# Designing a minibinder against a DUF504 protein

The target was a DUF504 domain-containing protein from Thermoplasmata.

Target sequence: MIIRDILNRLRWKGDANFDEVRIWYIDRGAPNDVGVIAGKDVEKIGKSFIYTKGKAIPFHRVIRITYGDEVLFDRFRKDSPESSS

Starting binder sequence: SPEEVQVIDAAAVDSEEQDSDIAKKIAEAMEGKLKVKSLKVRMTKKQMRRVAEKLINSPSTPPSVKEEAKAYADHADEMKDGEVVEIDADPDN

Predicted complex (target, then binder):
Amino acid sequence: MIIRDILNRLRWKGDANFDEVRIWYIDRGAPNDVGVIAGKDVEKIGKSFIYTKGKAIPFHRVIRITYGDEVLFDRFRKDSPESSS
Amino acid sequence: SPEEVQVIDAAAVDSEEQDSDIAKKIAEAMEGKLKVKSLKVRMTKKQMRRVAEKLINSPSTPPSVKEEAKAYADHADEMKDGEVVEIDADPDN
């Protein structure tokens, strides 16, 4: 799973600061139907879910991952393997 | 599309009697059959495991819903006792 691999590399890579990670996901009912998770709020990166306090967000709802100003994943890019389903 | 988000707080009443109704609503929400924008369900570890098993074991559950239910069962195994987690069920699953 490409999203899990990105997040795991950032989590345990020695030179990355996970607090610079932002994760954008589909959250119907939130403003613009989009929720945002800051890296500091991620408690665990599971097999199929990102765990935060009181919420589990499946990887397939993720639309964008950034590290600082760098976009690491964007679901709506045409060439992204994860964007097709 | 409907504008209403429906929230079910199953953890407020920890009874097995509601499990089948919750499983049915989750499946209907993922299939786009509920007239809601999204269904949000708050469940304990035990509820999530039981609801996931009902979805997995029902022959009427679509394959895509069964895959999500298997992920919820795996998630329940990693939850702490007493933990309550909110999940989303809608056609974007």

All structures and binding effects described here were computed, not measured.

## A binder loop, helix 3 and strand 3

The first round tried Ser58Asp in a binder loop, and the variant was predicted to behave much like the starting design. The starting binder could not be placed reliably on the target, and the new aspartate found no lasting partner there. The original sequence remained the working design.

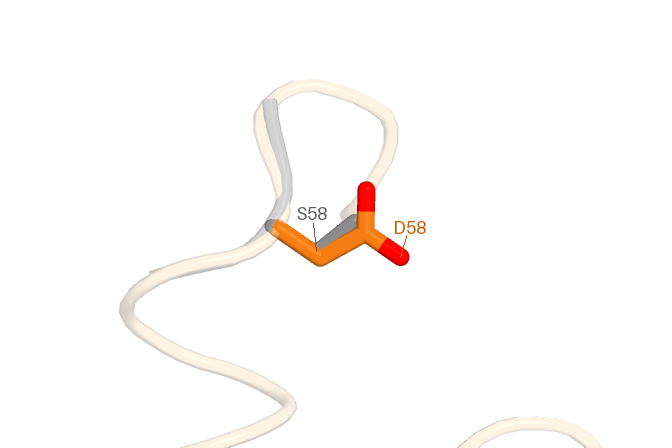
Ser58Asp, with the old binder laid onto the new pose, the old side chain gray and the new one orange; target residues, blue in close-ups, are too distant to be drawn. These views use one predicted model apiece and draw its polar contacts as dashes; the discussion ignores those that don't recur across predictions.

With Ala29Ser, Glu78Ser and Val85Ile together, the binder likely ranked above the working design. It now had a defined position on the target. Ile85, on strand 3, lay against the target's Gly54, Lys55 and Ala56, while Ser78, on helix 3, grazed the target's Lys44. Ser29, on helix 1, made no consistent contact. Isoleucine's extra nonpolar surface may have helped, but the effects could not be separated. All three replacements were carried forward.

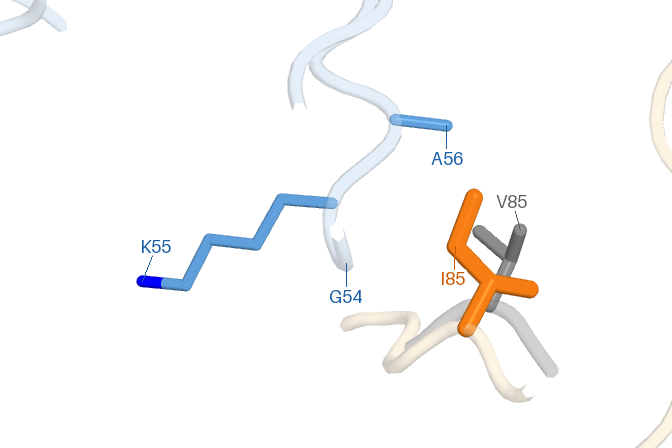
Val85Ile beside the target's Gly54, Lys55 and Ala56.

Next came His75Ala on helix 3, and computed affinity improved greatly. Histidine had rested against the target's Tyr51, whereas alanine met both that ring and the target's Phe49. Elsewhere, the backbone of binder Asp88 gained a hydrogen bond to target Arg61. A small methyl group probably let the helix settle more snugly against the aromatic patch. Ala75 joined the working design.

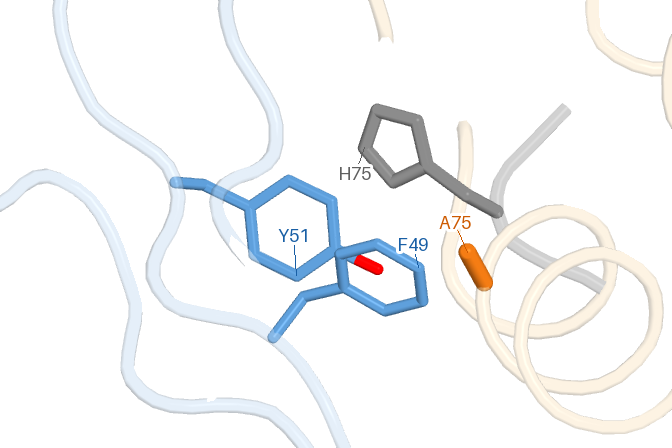
His75Ala with the target's Phe49 and Tyr51.

## The binder's Lys37 loop and the strand pairing

Combining the loop replacements Lys37Pro and Ala89Asn sent predicted binding sharply downward. Lys37 had lain along the target's Arg28 and Gly29 and formed a salt bridge with its Asp33, while Ala89 had no regular partner. The variant no longer had a reliable placement on the target. Either change could have contributed, and neither was kept.

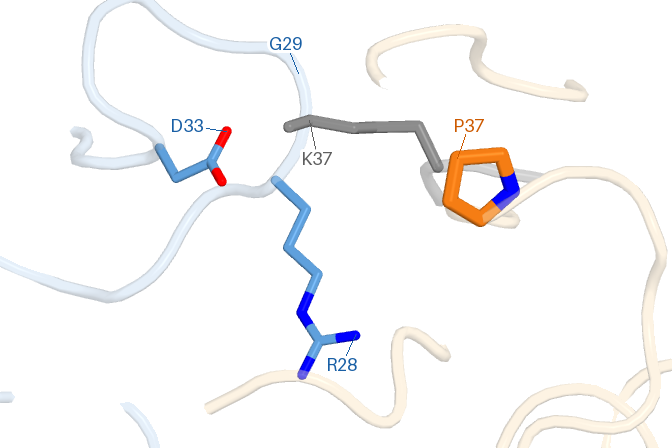
Lys37Pro, with the variant laid onto the earlier design's pose, near the target's Arg28, Gly29 and Asp33.

As for Ala71Leu on helix 3 with Glu86Leu on strand 3, the binder was predicted to bind far worse. The contacts did not explain the drop: position 71 still met target Phe49, and the backbone at 86 still hydrogen-bonded to the backbones of target Gly54 and Ala56. Leucine may have crowded the helix, or been a poor substitute for a charged side chain on the strand. The pair was discarded.

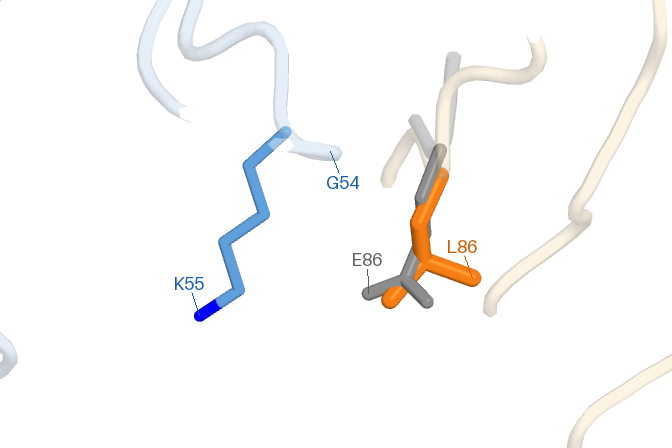
Glu86Leu next to the target's Gly54 and Lys55.

Tried alone, Lys37Pro behaved as a severely compromised binder in the predictions. Proline only brushed target Arg28, losing lysine's contact with target Gly29 and its salt bridge to Asp33. Backbone hydrogen bonds from binder Asp88 to target Arg61 and from binder Pro91 to target Arg28 also disappeared. This replacement was therefore damaging even without Ala89Asn, probably because a rigid, uncharged ring cannot supply lysine's reach or charge. Lys37 stayed.

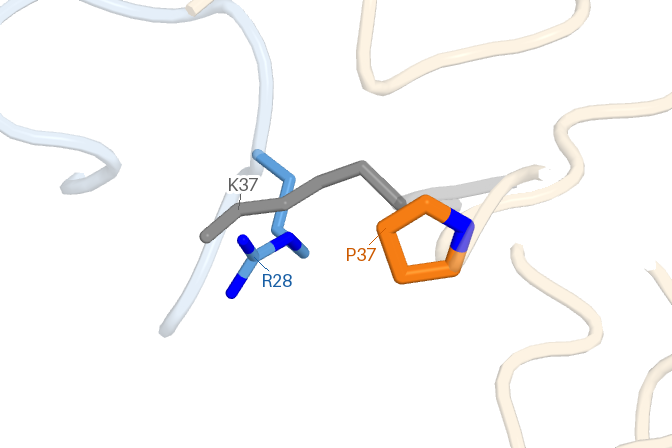
Lys37Pro near the target's Arg28, with the old binder laid onto the new pose.

## Binder position 78 and the target's Lys44 and Tyr51

With Ser78Asp, the binder likely ranked below the working design. Serine had only skimmed the target's Lys44 and Tyr51, and aspartate made a salt bridge with the first and a hydrogen bond to the second. However, binder Ile85 lost its contact with target Gly54. The short carboxylate may have reached its partners only at a cost to the fit elsewhere, so new polar bonds alone did not guarantee a gain. The replacement was dropped.

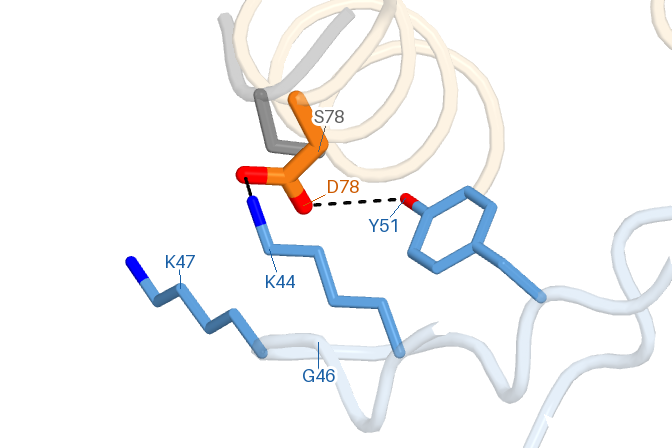
Ser78Asp among the target's Lys44, Gly46, Lys47 and Tyr51.

The following round tried Ser78Glu, a return to the starting residue, and modelled affinity improved over the working design. In place of serine's glancing contacts, glutamate lay against the target's Gly46 and Tyr51 and hydrogen-bonded to that tyrosine and to the backbone of target Lys47. Its own backbone bonded to target Lys44. Being one methylene longer than aspartate apparently put the same charged group in a better place. Glu78 was adopted, which also suggested that the earlier triple replacement had gained despite removing it.

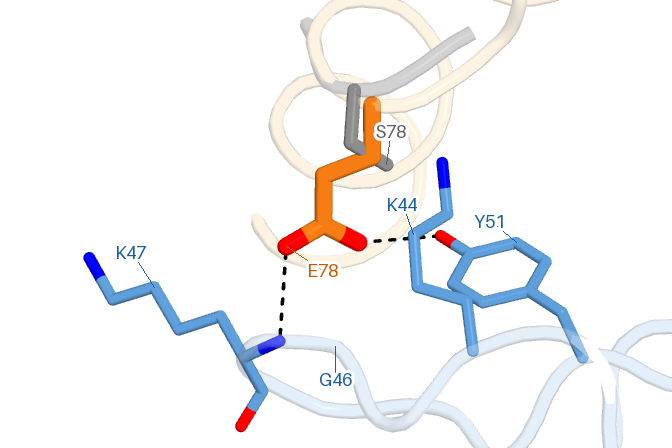
Ser78Glu among the target's Lys44, Gly46, Lys47 and Tyr51.

For Glu78Ile, the direction of predicted binding was steeply downward. The backbone hydrogen bond to target Lys44 survived, and isoleucine touched target Phe49, but the contacts with the target's Gly46, Lys47 and Tyr51 were gone. A branched hydrocarbon cannot accept hydrogen bonds, and the new nonpolar contact seemed poor compensation. The working design kept Glu78.

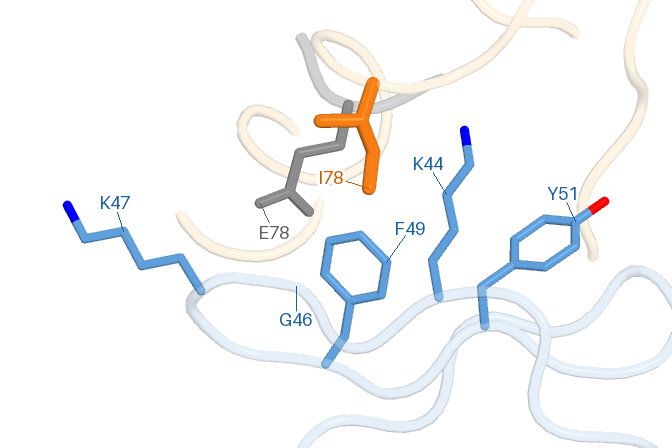
Glu78Ile with the target's Lys44, Gly46, Lys47, Phe49 and Tyr51.

## The binder's C-terminal loop

As for Pro91Tyr, the binder was expected to bind about as well as before. Both residues hydrogen-bonded to target Arg28 through the backbone, and the aromatic ring added no contact, which may explain why so different a side chain mattered so little. Pro91 was retained.

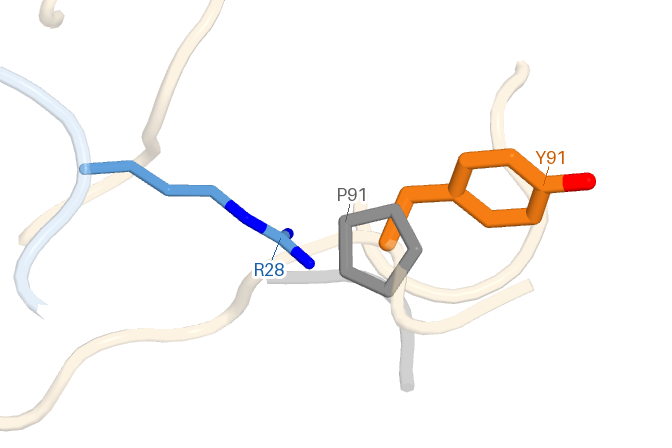
Pro91Tyr beside the target's Arg28.

The variant carrying Glu78Tyr and Pro91Asp behaved as a much weaker binder in the calculations. Asp91 kept the backbone bond to target Arg28 and added a salt bridge with it, and binder Ala75 picked up contact with target Tyr51. Tyr78 leaned on the target's Lys44, Gly46 and Tyr51 but made none of glutamate's hydrogen bonds. Given the isoleucine result, that loss was the likelier cause, although this round did not isolate it. Both replacements were set aside.

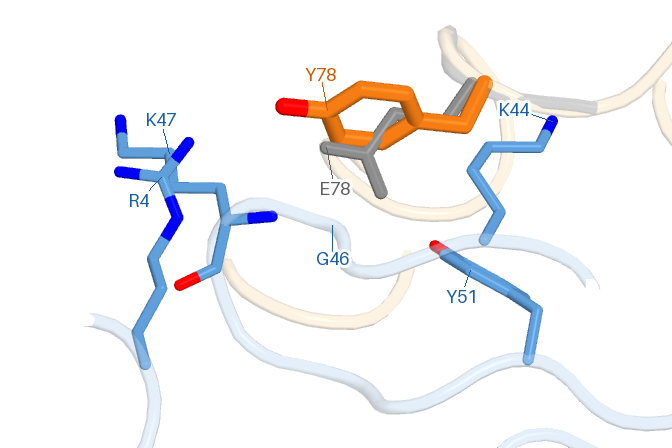
Glu78Tyr with the target's Arg4, Lys44, Gly46, Lys47 and Tyr51.

With Asp88Asn and Asp92Trp, the binder likely ranked alongside the working design. On strand 3, Asp88 had sat near the similarly negative target Asp27. Neutral asparagine hydrogen-bonded to that residue and, through its backbone, to target Arg61. In the loop, Asp92 had made a hydrogen bond to target His60 and a salt bridge with Arg61. Tryptophan rested against both instead, with a backbone bond to target Arg75.

Among other shifts, binder Glu68 gained a salt bridge with target Arg61, while binder Lys37 and Ile85 lost touch with target Gly29 and Gly54, respectively. Gains and losses may have cancelled, and the working design was unchanged.

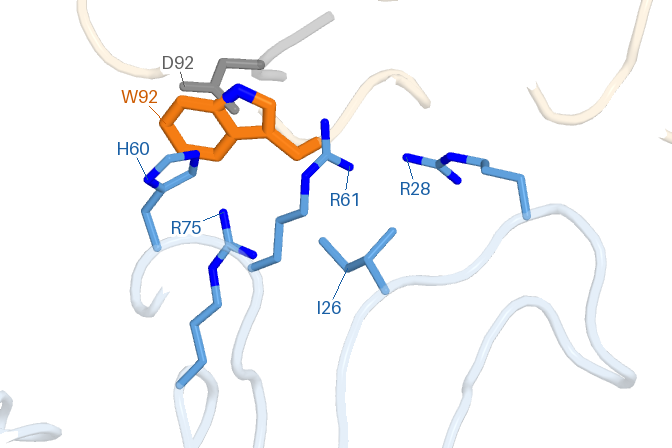
Asp92Trp with the target's Ile26, Arg28, His60, Arg61 and Arg75.

## Helix 3 against the target's Phe49

When Ala71Ser was paired with Ala75Trp, computed affinity declined. Both alanines had sat against target Phe49. Ser71 made no lasting contact, while Trp75 spread over the target's Phe49, Ala56 and Pro58 and hydrogen-bonded to its Ser48. Along the helix, binder Tyr72 lost target Phe49, binder Asp74 lost its salt bridge to target Lys47, and binder Glu78 traded contact with target Gly46 for Phe49. The bulky indole plausibly displaced the helix, though the more polar serine could share the blame. Both alanines stayed.

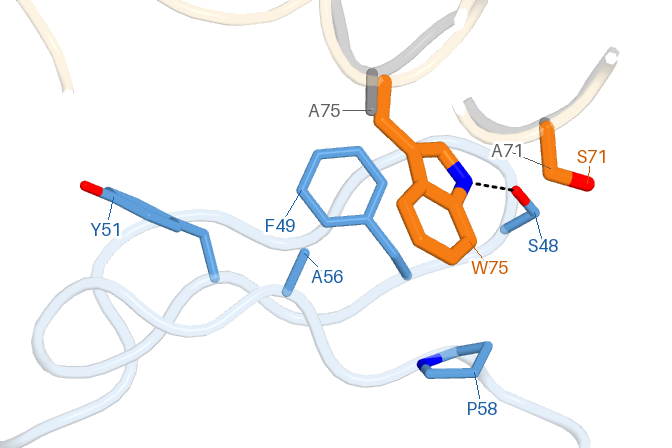
Ala75Trp and Ala71Ser with the target's Ser48, Phe49, Tyr51, Ala56 and Pro58.

Tyr72Met moved predicted binding in neither direction. Tyrosine had rested on target Phe49, which methionine only just reached, and the backbone of binder Asn93 gained a hydrogen bond to target Arg28. Either the ring contact was dispensable or the new bond offset its loss. Tyr72 remained.

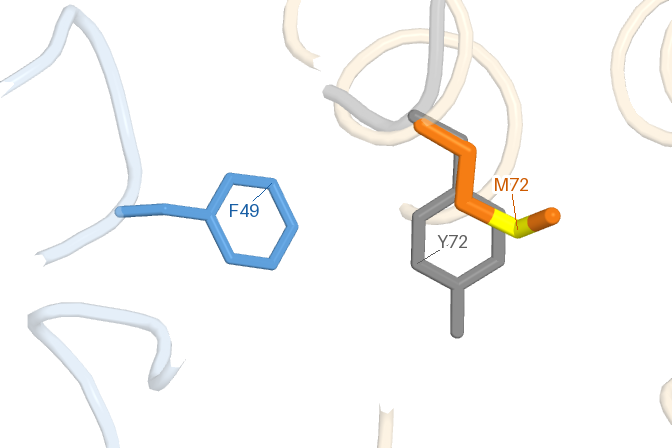
Tyr72Met beside the target's Phe49.

## Charged neighbours of the binder's strands and helix 3

As for Ala73Leu with Asp88Ala, the binder ended up with better predicted binding. Position 73, on helix 3, had no persistent target contact before or after. Ala88 merely brushed target Arg61, but it removed the negative charge beside target Asp27. Binder Ile85, meanwhile, lost contact with target Lys55.

Relief of repulsion was a plausible explanation, but an uncertain one: Asp88Asn had removed the same charge without a net gain when paired with Asp92Trp, and Leu73 might have helped within the binder's own fold. Both replacements entered the working design.

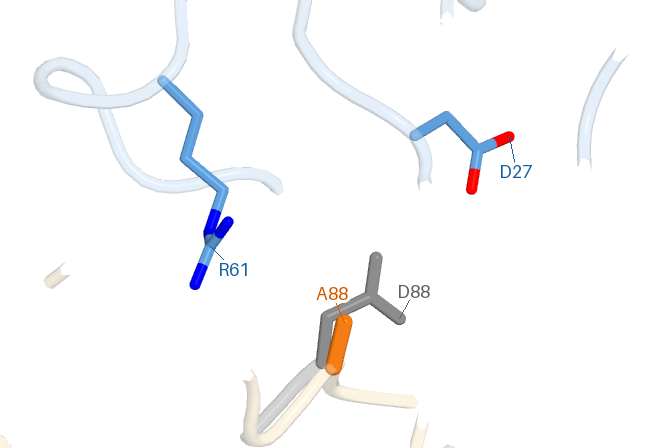
Asp88Ala with the target's Asp27 and Arg61.

The variant combining Lys40Tyr, Ile85Val and Asp92Asn was modelled as a poorer binder. On strand 2, Lys40 had formed a salt bridge with target Asp27 and a hydrogen bond to the backbone of target Arg28. Tyrosine hydrogen-bonded to the target's Asp27 and Gly29 backbone but offered no charge, and binder Lys37 lost contact with that glycine. Val85 touched target Tyr51 in place of Gly54 while keeping Ala56, and Asn92, like the aspartate before it, made only faint contacts. The lost charge pair or altered strand packing could have been responsible. None of the three was kept.

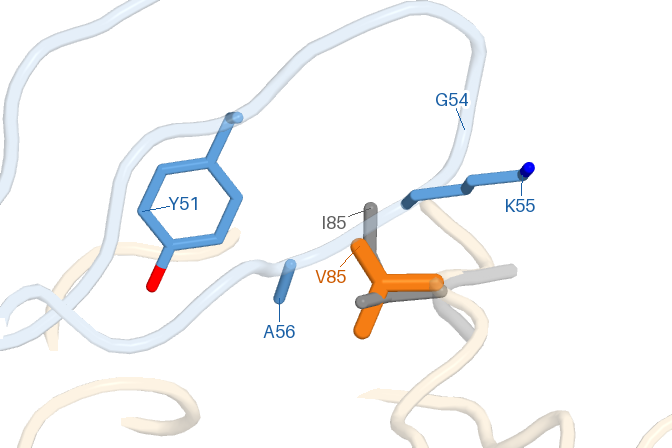
Ile85Val with the target's Tyr51, Gly54, Lys55 and Ala56.

With Glu78Arg, the binder likely ranked far below the working design. Arginine still lay against target Tyr51, but it lost glutamate's hydrogen bonds and brought a positive charge close to target Lys44. Binder Asp74 also lost its salt bridge with target Lys47. Added packing by binder Ala75 and Ile85 apparently could not make up for reversing the charge beside these lysines, and Glu78 stayed.

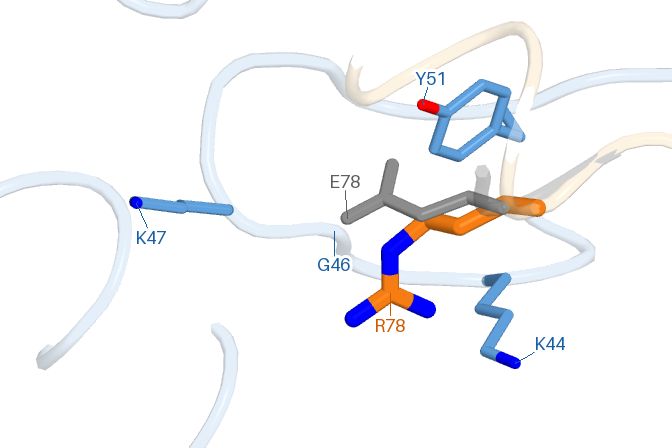
Glu78Arg among the target's Lys44, Gly46, Lys47 and Tyr51.

## The whole interface

The best design overall carried Ala29Ser, Ala73Leu, His75Ala, Val85Ile and Asp88Ala. It was predicted to bind far better than the start, with a confidently modelled interface.

Final binder sequence: SPEEVQVIDAAAVDSEEQDSDIAKKIAESMEGKLKVKSLKVRMTKKQMRRVAEKLINSPSTPPSVKEEAKAYLDAADEMKDGEVIEIAADPDN

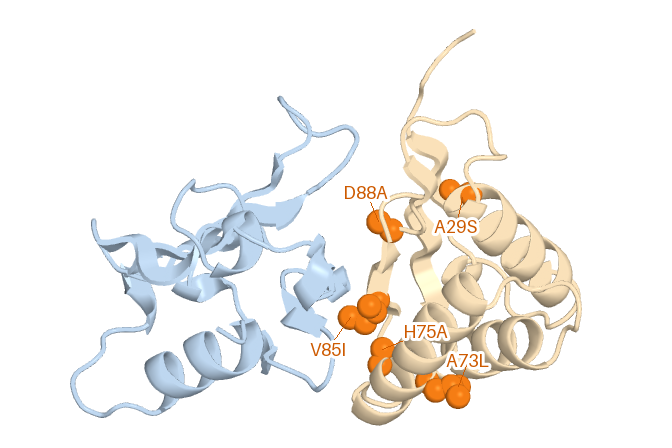
The final complex, with the target pale blue, the binder pale orange and side chains that differ from the start shown as orange spheres.

On helix 3, the predictions favored small nonpolar side chains facing the target's Phe49, most clearly alanine at binder position 75 and more tentatively at 71. Position 72 tolerated methionine as well as tyrosine, and binder Asp74 paired with target Lys47. At binder position 78 they favored glutamate, which seemed to have the length and chemistry to hydrogen-bond with the target's Tyr51 and Lys47 backbone.

On strand 3, the favored design paired the backbone of Glu86 with the target's Gly54 and Ala56, with the nonpolar binder Ile85 alongside. Long, positive side chains at binder positions 37 and 40 reached the target's Asp33 and Asp27, respectively, while the backbone of binder Asp90 bonded to target Arg61.

The predictions argued against proline at binder position 37, histidine at 75, and serine, aspartate or especially isoleucine or arginine at 78. Less certainly, because the evidence came from combined replacements, they also discouraged tyrosine at 78, bulky residues at 71 and 75, and a negative charge at 88 beside the target's Asp27.